Minibinder substitutions against bacterial isobutyryl-CoA mutase

The target, isobutyryl-CoA mutase: MSESAAIRVVMAKPEAGGKGTPAPAKLVDAFREAGLDTVQAGDEQTPGALADAVVREGADAICVTSLLGAHEEVFGGLLDELRERGAGHVVVFGGGIIPTTDIEVLKERGVAEVFTMGTSPTAVAEWLHEHVRQSSGV

The starting binder: GDDELDESDAHYGIFAYDYLEGLQEEDPERFRAIMRVLRRFRREAGKPVSQFSDAEIYRLTREMKAAVRRVEAAAQ

In silico complex, binder last:
């Protein structure tokens, strides 16, 4: 069997009105140094547009950065849109300033992890390597 | 100051820092309003935001949202 390919991650930073902005080069550099293959989500970042980007890129995971409560709508909609496209196996994760009890609710709905403040890029990348590997294994 | 991120903000982690970094460029008034709240809460709690309890995080986010709403109302 072939060796594992690099984990491909769509990087999303959704904002108001269904738009988004690029993830900073510093974040992308940290993930790439950890061995991840990152792809920017583009300008349209509604849940449907994000799911389309995931499928188009053949991504293993999507990382959603959100602040001030937008995370609940984006994460929930994204999970639904991925499942509708047969991509329910894709690892959805992200983070922001989020109470622990809200994180628990998102994880119950199918988000793999939501990281709180103080999280390092190295810890996130290590978690992702382990989580995606386990999901793709027997 | 409240008009830019500095090293005291590094503990927010990559997700919150990324959001604030973008907002600083896109909407400086909202950025300043949020930073005033963040730095006030840090000072009053005497610890980094990464160590806040759920109750502290709920209060923080409510105050940040209220500050943003005040900026939005003033712009009308």
């Amino acid at each position: 069997m072939s060796e594992s390919a690099a984990i491909r991650v769509v990087m999303a930073k959704p904002e108001a009105g269904g738009k988004g902005t690029p993830a900073p080069a510093k974040l992308v550099d940290a993930f790439r140094e950890a061995g991840l293959d990152t792809v920017q989500a583009g300008d349209e970042q509604t849940p449907g547009a994000l799911a389309d980007a995931v499928v188009r890129e053949g991504a293993d995971a999507i990382c959603v950065t959100s602040l001030l409560g937008a995370h609940e709508e984006v994460f929930g909609g994204l999970l639904d849109e991925l499942r509708e496209r047969g991509a329910g196996h894709v690892v959805v994760f992200g983070g922001g300033i989020i109470p622990t009890t809200d994180i628990e609710v998102l994880k119950e709905r199918g988000v793999a992890e939501v990281f709180t403040m103080g999280t390092s890029p190295t810890a996130v990348a290590e978690w992702l390597h382990e989580h995606v590997r386990q999901s793709s294994g027997v | 100051g409240d008009d830019e991120l500095d090293e005291s903000d590094a503990h927010y982690g990559i997700f919150a820092y990324d959001y604030l970094e973008g907002l600083q460029e896109e909407d400086p008034e909202r950025f300043r309003a949020i930073m005033r709240v963040l730095r006030r809460f840090r000072r009053e709690a005497g610890k980094p935001v990464s160590q806040f309890s759920d109750a502290e995080i709920y209060r923080l986010t409510r105050e940040m949202k209220a500050a943003v709403r005040r900026v939005e109302a003033a712009a009308q």

All structures and changes in binding described here were computed, not measured.

1. The first candidate changed the binder's glycine 22 to serine and threonine 61 to arginine. Gly22 (helix 2) had grazed target Lys13, and Thr61 (helix 4) target Ile97. Binding-wise, the variant was predicted to be improved, and both substitutions were kept. Ser22 hydrogen-bonded to target Lys13 and met Pro24, while Arg61 hydrogen-bonded to the backbone of target Leu67, Leu68 and Ile97. Either may have helped by reaching polar groups its predecessor had left unused.

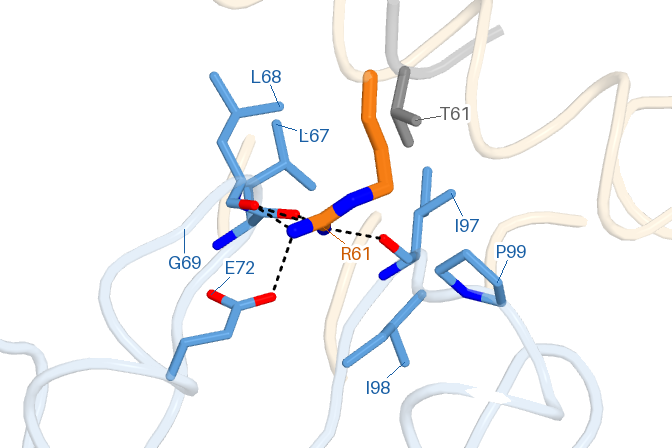
Threonine 61 to arginine near target Leu67, Leu68 and Ile97, with the old side chain gray, the new one orange and target residues blue. These views use one predicted model apiece and draw its polar contacts as dashes; the text goes by what most predictions agree on, which may be fewer bonds.

2. Leucine 20 went to valine, arginine 61 to valine and lysine 65 to proline. Leu20 (helix 2) had rested on target Leu67 and Lys65 (helix 4) on Leu68, while Arg61 bonded to the target backbone. The changes seemed to hurt predicted binding badly and were dropped. The complex could not be modelled reliably. Proline may have disrupted helix 4, and valine cannot make arginine's hydrogen bonds.

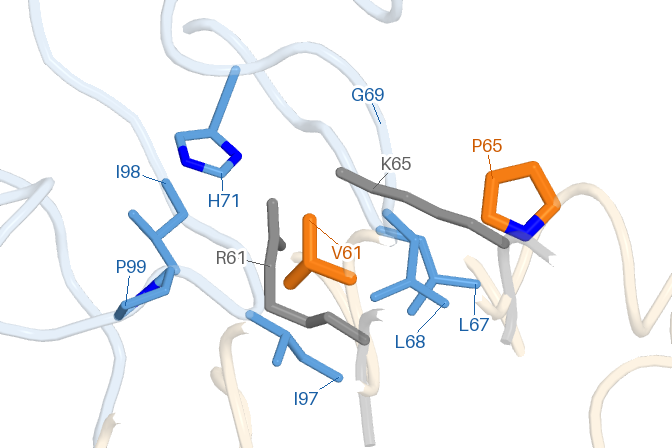
Arginine 61 to valine and lysine 65 to proline near target Leu67, Leu68 and Ile97.

3. Phenylalanine 15 became serine and leucine 60 became isoleucine. Phe15 (helix 2) had sat among target Leu27, Phe31, Cys63, Gly94, Gly95 and Phe115; Leu60 (helix 4) only brushed Ile97. Once these substitutions were made, the modelled interaction was severely undermined, and neither was kept. Ser15 reached only target Gly95 and Gly96, and Ile60 made no lasting contact. The small polar serine probably left a hydrophobic pocket empty.

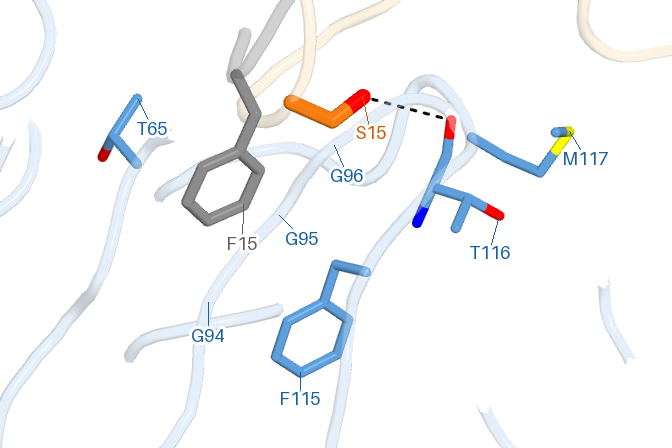
Phenylalanine 15 to serine near target Gly94, Gly95 and Phe115.

4. Alanine 16 went to glycine and methionine 64 to phenylalanine. Ala16 (helix 2) had touched target Ile97, and Met64 (helix 4) target Leu68. Checked in silico, the pair looked like a downgrade and was set aside. Phe64 spread across target Leu67, Leu68 and Ile97, but Gly16 lost the Ile97 contact, and binder Ile34 came off Leu67. Glycine may have loosened helix 2, or the ring may have crowded its neighbors.

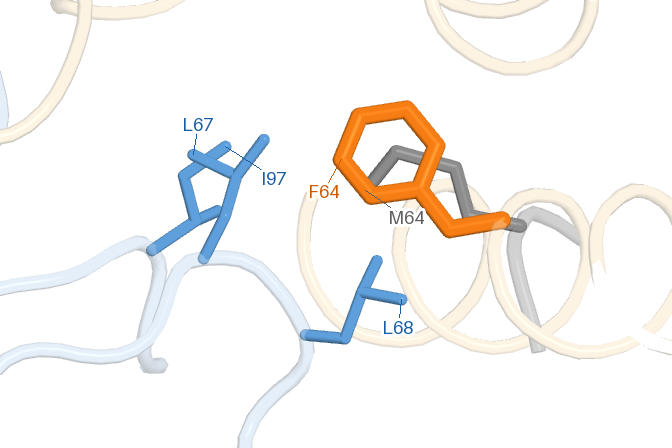
Methionine 64 to phenylalanine near target Leu67, Leu68 and Ile97.

5. This candidate changed isoleucine 14 to leucine, glutamate 21 to isoleucine and aspartate 54 to glutamate. In helix 2, Ile14 had touched target Leu27 and Pro121, and Glu21 formed a salt bridge with Lys26. Asp54 (helix 4) hydrogen-bonded to the backbone and side chains of target Thr100 and Thr101. Against the best design so far, the predicted outcome was a large loss, and the candidate was discarded. No dependable binding mode emerged. Removing the salt bridge or lengthening the closely fitted aspartate could each have contributed.

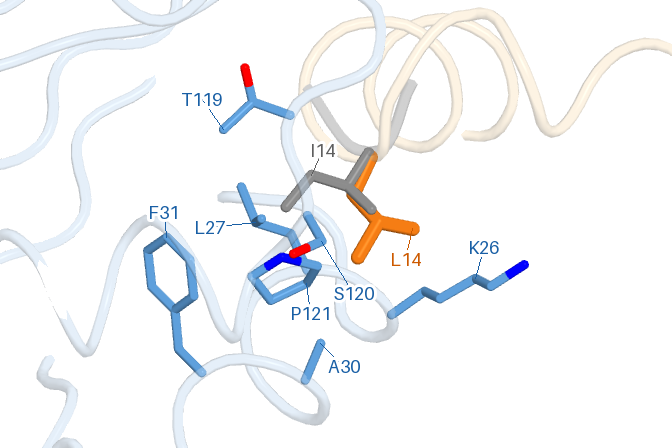
Isoleucine 14 to leucine near target Leu27 and Pro121.

6. Tyrosine 12 became leucine and serine 50 became asparagine. Tyr12 (helix 1) had skimmed target Met117, and Ser50, in a loop, lay against it. Predicted binding was improved, and both substitutions were carried forward. Leu12 lightly touched target Ile97 and Met117, Asn50 stayed on Met117, and binder Phe15 gained contact with Thr65. These small shifts did not clearly explain the gain.

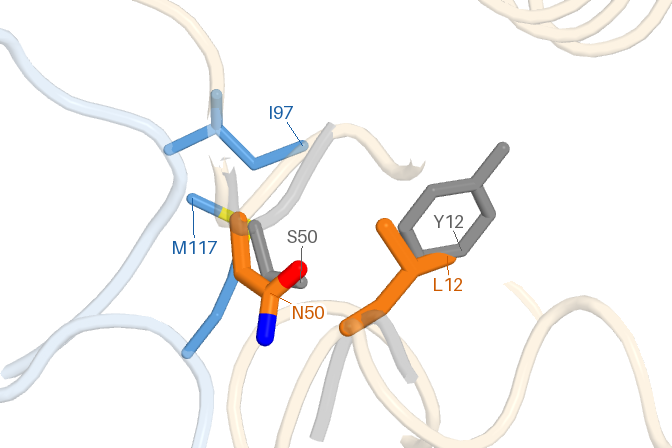
Serine 50 to asparagine and tyrosine 12 to leucine near target Ile97 and Met117.

7. Phenylalanine 15 went to leucine and arginine 61 to valine. Phe15 had filled its pocket, and Arg61 bonded to the backbone of target Leu67, Gly69 and Ile97. The changes seemed to do serious harm in the prediction and were rejected. Leu15 retained only target Leu27 and Gly95, while Val61 traded the hydrogen bonds for contact with Ile97 and Pro99. Like serine, leucine was probably too small for the pocket, though valine may have shared the blame.

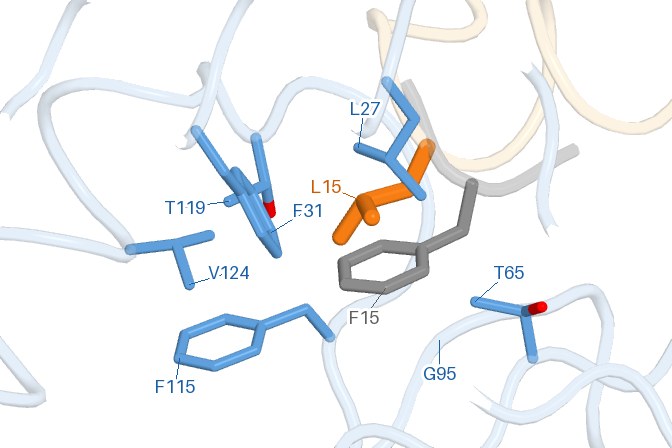
Phenylalanine 15 to leucine near target Leu27, Gly95 and Phe115.

8. Glycine 13 became tyrosine and aspartate 54 became valine. Gly13, in a loop, had grazed target Met117 and Gly118, and Asp54 held Thr100 and Thr101. With both substitutions made, the computed interaction was greatly weakened, and neither was retained. The binder could not be placed with confidence. Valine cannot accept aspartate's hydrogen bonds, and tyrosine may not have fitted a turn suited to glycine.

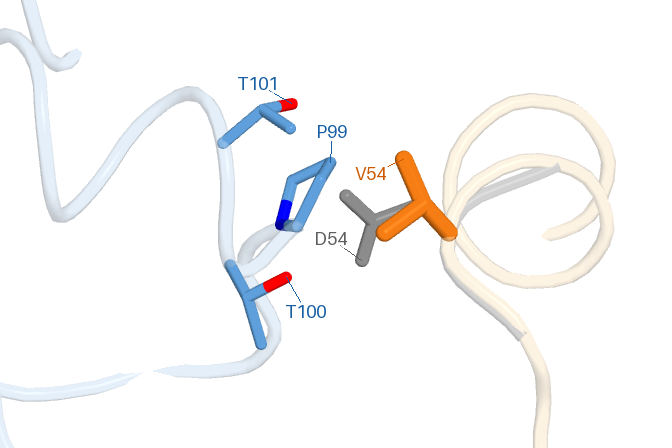
Aspartate 54 to valine near target Pro99, Thr100 and Thr101, with the variant superimposed on the earlier design's pose.

9. In helix 2, isoleucine 14 went to tyrosine and tyrosine 19 to isoleucine. Ile14 had contacted target Leu27, Ser120 and Pro121, and Tyr19 target Lys13, Thr65, Ser66 and Leu67. In silico this looked like a downgrade, so the best design so far stood. Tyr14 lost target Leu27 and Ile19 lost Lys13. Those losses alone need not explain the result; the bulky ring or the branched isoleucine may have fitted poorly.

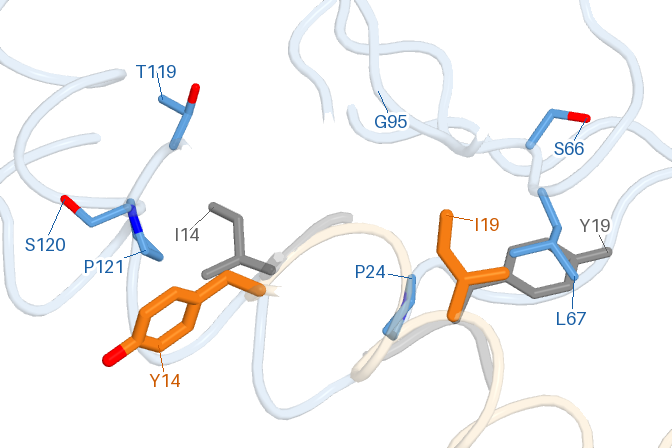
Tyrosine 19 to isoleucine and isoleucine 14 to tyrosine near target Ser66, Leu67, Ser120 and Pro121.

10. Isoleucine 14 became proline, aspartate 18 phenylalanine and tyrosine 19 alanine. Ile14 and Tyr19 had the contacts just described; Asp18, also in helix 2, lay against target Pro24, Lys26 and Leu27 and bonded to the Leu27 backbone. The predicted outcome was a gain, and all three were adopted. Pro14 met target Thr119, Ser120 and Pro121, Phe18 covered Asp18's patch, and Ala19 kept only faint contacts. Proline often suits the start of a helix, and a ring may have suited this largely nonpolar patch better than a charge.

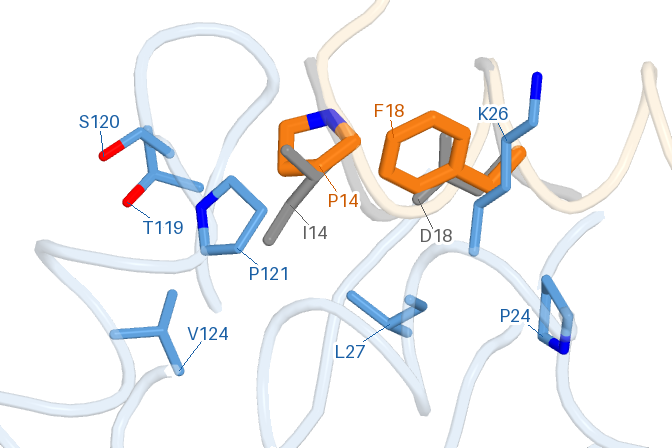
Isoleucine 14 to proline and aspartate 18 to phenylalanine near target Pro24, Leu27 and Pro121.

11. Glutamate 4 went to threonine, tyrosine 58 to arginine and lysine 65 to arginine. Glu4, in a loop, had stayed clear of the target. Tyr58 (helix 4) touched target Pro99 and hydrogen-bonded to Asp102, and Lys65 touched Leu68. Binding-wise, the variant was predicted to be essentially unchanged, and it was not adopted. Thr4 remained unengaged, Arg58 bonded to target Thr101 and formed a salt bridge with Asp102, and Arg65 bonded to the Leu68 backbone. The new bonds may merely have repaid the cost of displacing water.

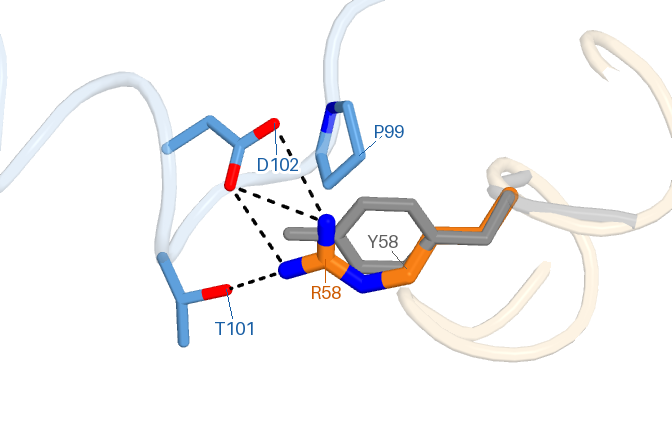
Tyrosine 58 to arginine near target Pro99, Thr101 and Asp102.

12. Alanine 16 became glycine, serine 22 threonine and methionine 64 tyrosine. Ala16 had touched target Ile97 and Met64 Leu68, while Ser22 by now only brushed Lys13, Pro24 and Ala25. The changes seemed to hurt modelled binding and were dropped. Thr22 met target Pro24 and Tyr64 bonded to the Leu67 backbone, but Gly16 lost touch with the target and binder Ile34 left Leu68. As in candidate 4, glycine's flexibility and crowding by the ring were both plausible causes.

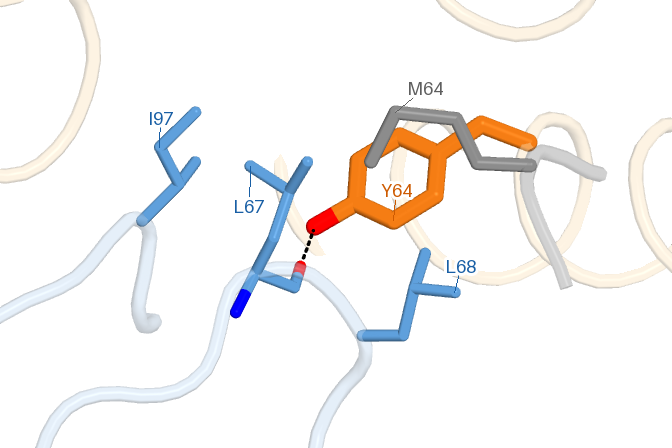
Methionine 64 to tyrosine near target Leu67, Leu68 and Ile97.

13. Histidine 11 went to phenylalanine and leucine 20 to valine. His11 (helix 1) had skimmed target Met117, and Leu20 rested on Leu67. Once these were made, the predicted interaction was undermined, and neither was kept. Both new residues had the same partners as before, though binder Val49 lost target Met117. The contacts explained little; valine's poorer fit to helices may have mattered.

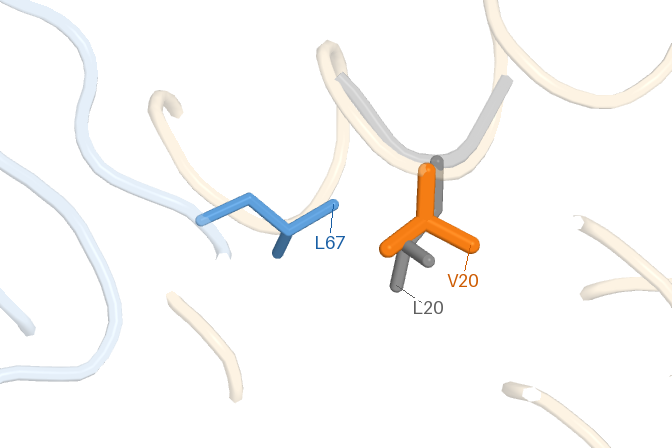
Leucine 20 to valine near target Leu67.

14. Tyrosine 17 became arginine, tyrosine 58 arginine and arginine 61 isoleucine. Tyr17 (helix 2) had no persistent target contact, Tyr58 engaged target Pro99 and Asp102, and Arg61 bonded to His71 and the backbone of Leu67, Gly69 and Ile97. Checked in silico, this looked like an upgrade, and it became the best design so far. Ile61 nestled against target Leu68 and Ile97, Arg58 again paired with Asp102, and binder Phe18 shifted toward Met11 and Pro22. Arg17 sat near the like charge of target Lys26. Hydrophobic contact at 61 may have outweighed the lost hydrogen bonds, but no substitution was isolated.

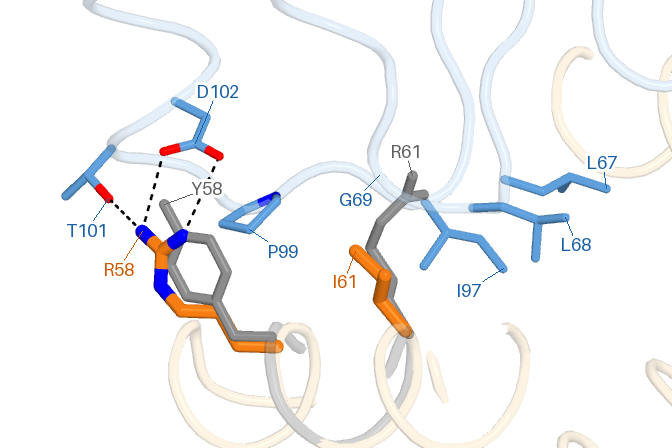
Arginine 61 to isoleucine and tyrosine 58 to arginine near target Leu68, Ile97 and Asp102.

15. Glutamate 21 went to glycine, arginine 30 to leucine and isoleucine 61 to leucine. Glu21 had touched target Pro22, Arg30 (helix 3) bonded to the Glu15 backbone, and Ile61 met Leu68 and Ile97. Relative to the best design so far, the computed outcome was a loss, and the candidate was set aside. Leu61 kept both partners, but Gly21 lost contact and Leu30 only grazed target Ala16. The missing hydrogen bond and a glycine within helix 2 were plausible costs.

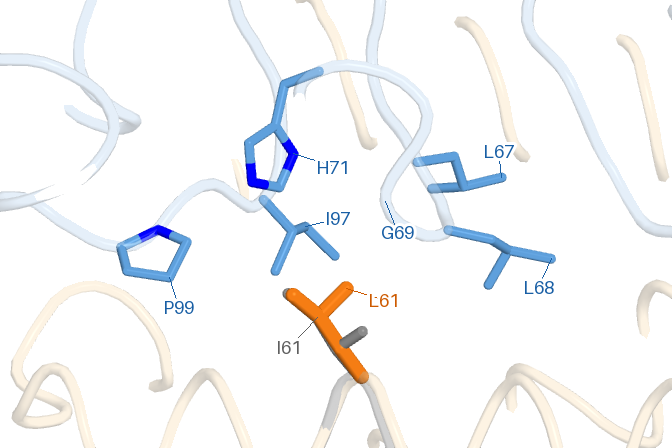
Isoleucine 61 to leucine near target Leu68 and Ile97.

16. Leucine 12 and methionine 64 each became valine. Leu12 had brushed target Met117, and Met64 spanned Leu68 and Ile97. Predicted binding was sharply impaired, and both substitutions were rejected. Val12 met target Ile97, while Val64 reached only Leu68. Shorter, branched side chains may have weakened the helices, but the contacts did not account for so large a drop.

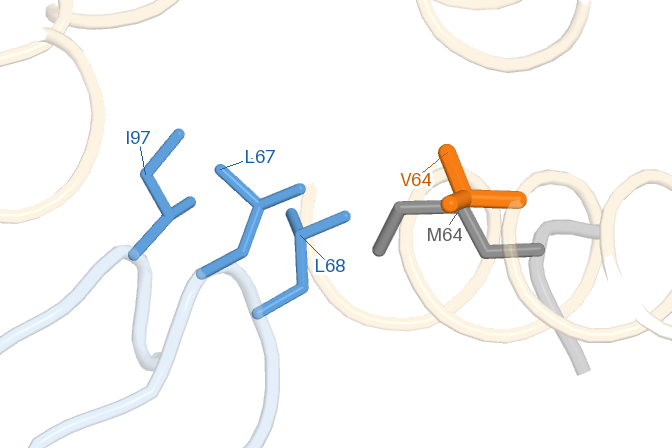
Methionine 64 to valine near target Leu67, Leu68 and Ile97.

The best design overall was candidate 14, predicted to bind far better than the start, with a confidently modelled interface. It carried Leu12, Pro14, Arg17, Phe18, Ala19, Ser22, Asn50, Arg58 and Ile61.

The final binder: GDDELDESDAHLGPFARFALESLQEEDPERFRAIMRVLRRFRREAGKPVNQFSDAEIRRLIREMKAAVRRVEAAAQ

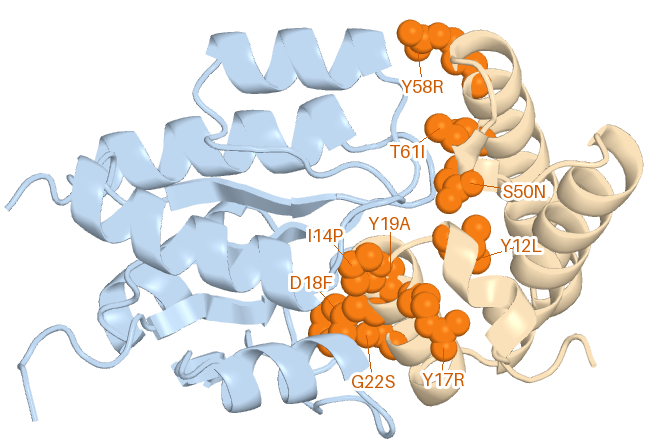
The whole final complex, with the target pale blue, the binder pale orange and side chains that differ from the start as orange spheres.

The predictions favored an interface carried by binder helices 2 and 4, although grouped substitutions left each position's share uncertain. In helix 2, they favored phenylalanine at 15 for the pocket lined by target Leu27, Cys63, Phe93 and Phe115, another ring at 18 beside target Met11 and Val28, proline at 14 against target Pro121, and alanine at 16 and 19. Around target Leu67, Leu68 and Ile97, they favored aliphatic side chains: binder Leu20, Ile34, Ile57, Ile61 and Met64. The preferred polar anchors were binder Asp54 on target Thr100 and Thr101, Arg30 on the target Glu15 backbone, and a hydrogen-bond donor at 58 facing target Asp102. The candidates predicted to bind worse suggested avoiding smaller residues at 15, replacements for Asp54, glycine within helix 2, proline within helix 4, valine at 20, 61 or 64, and aromatic rings at 64.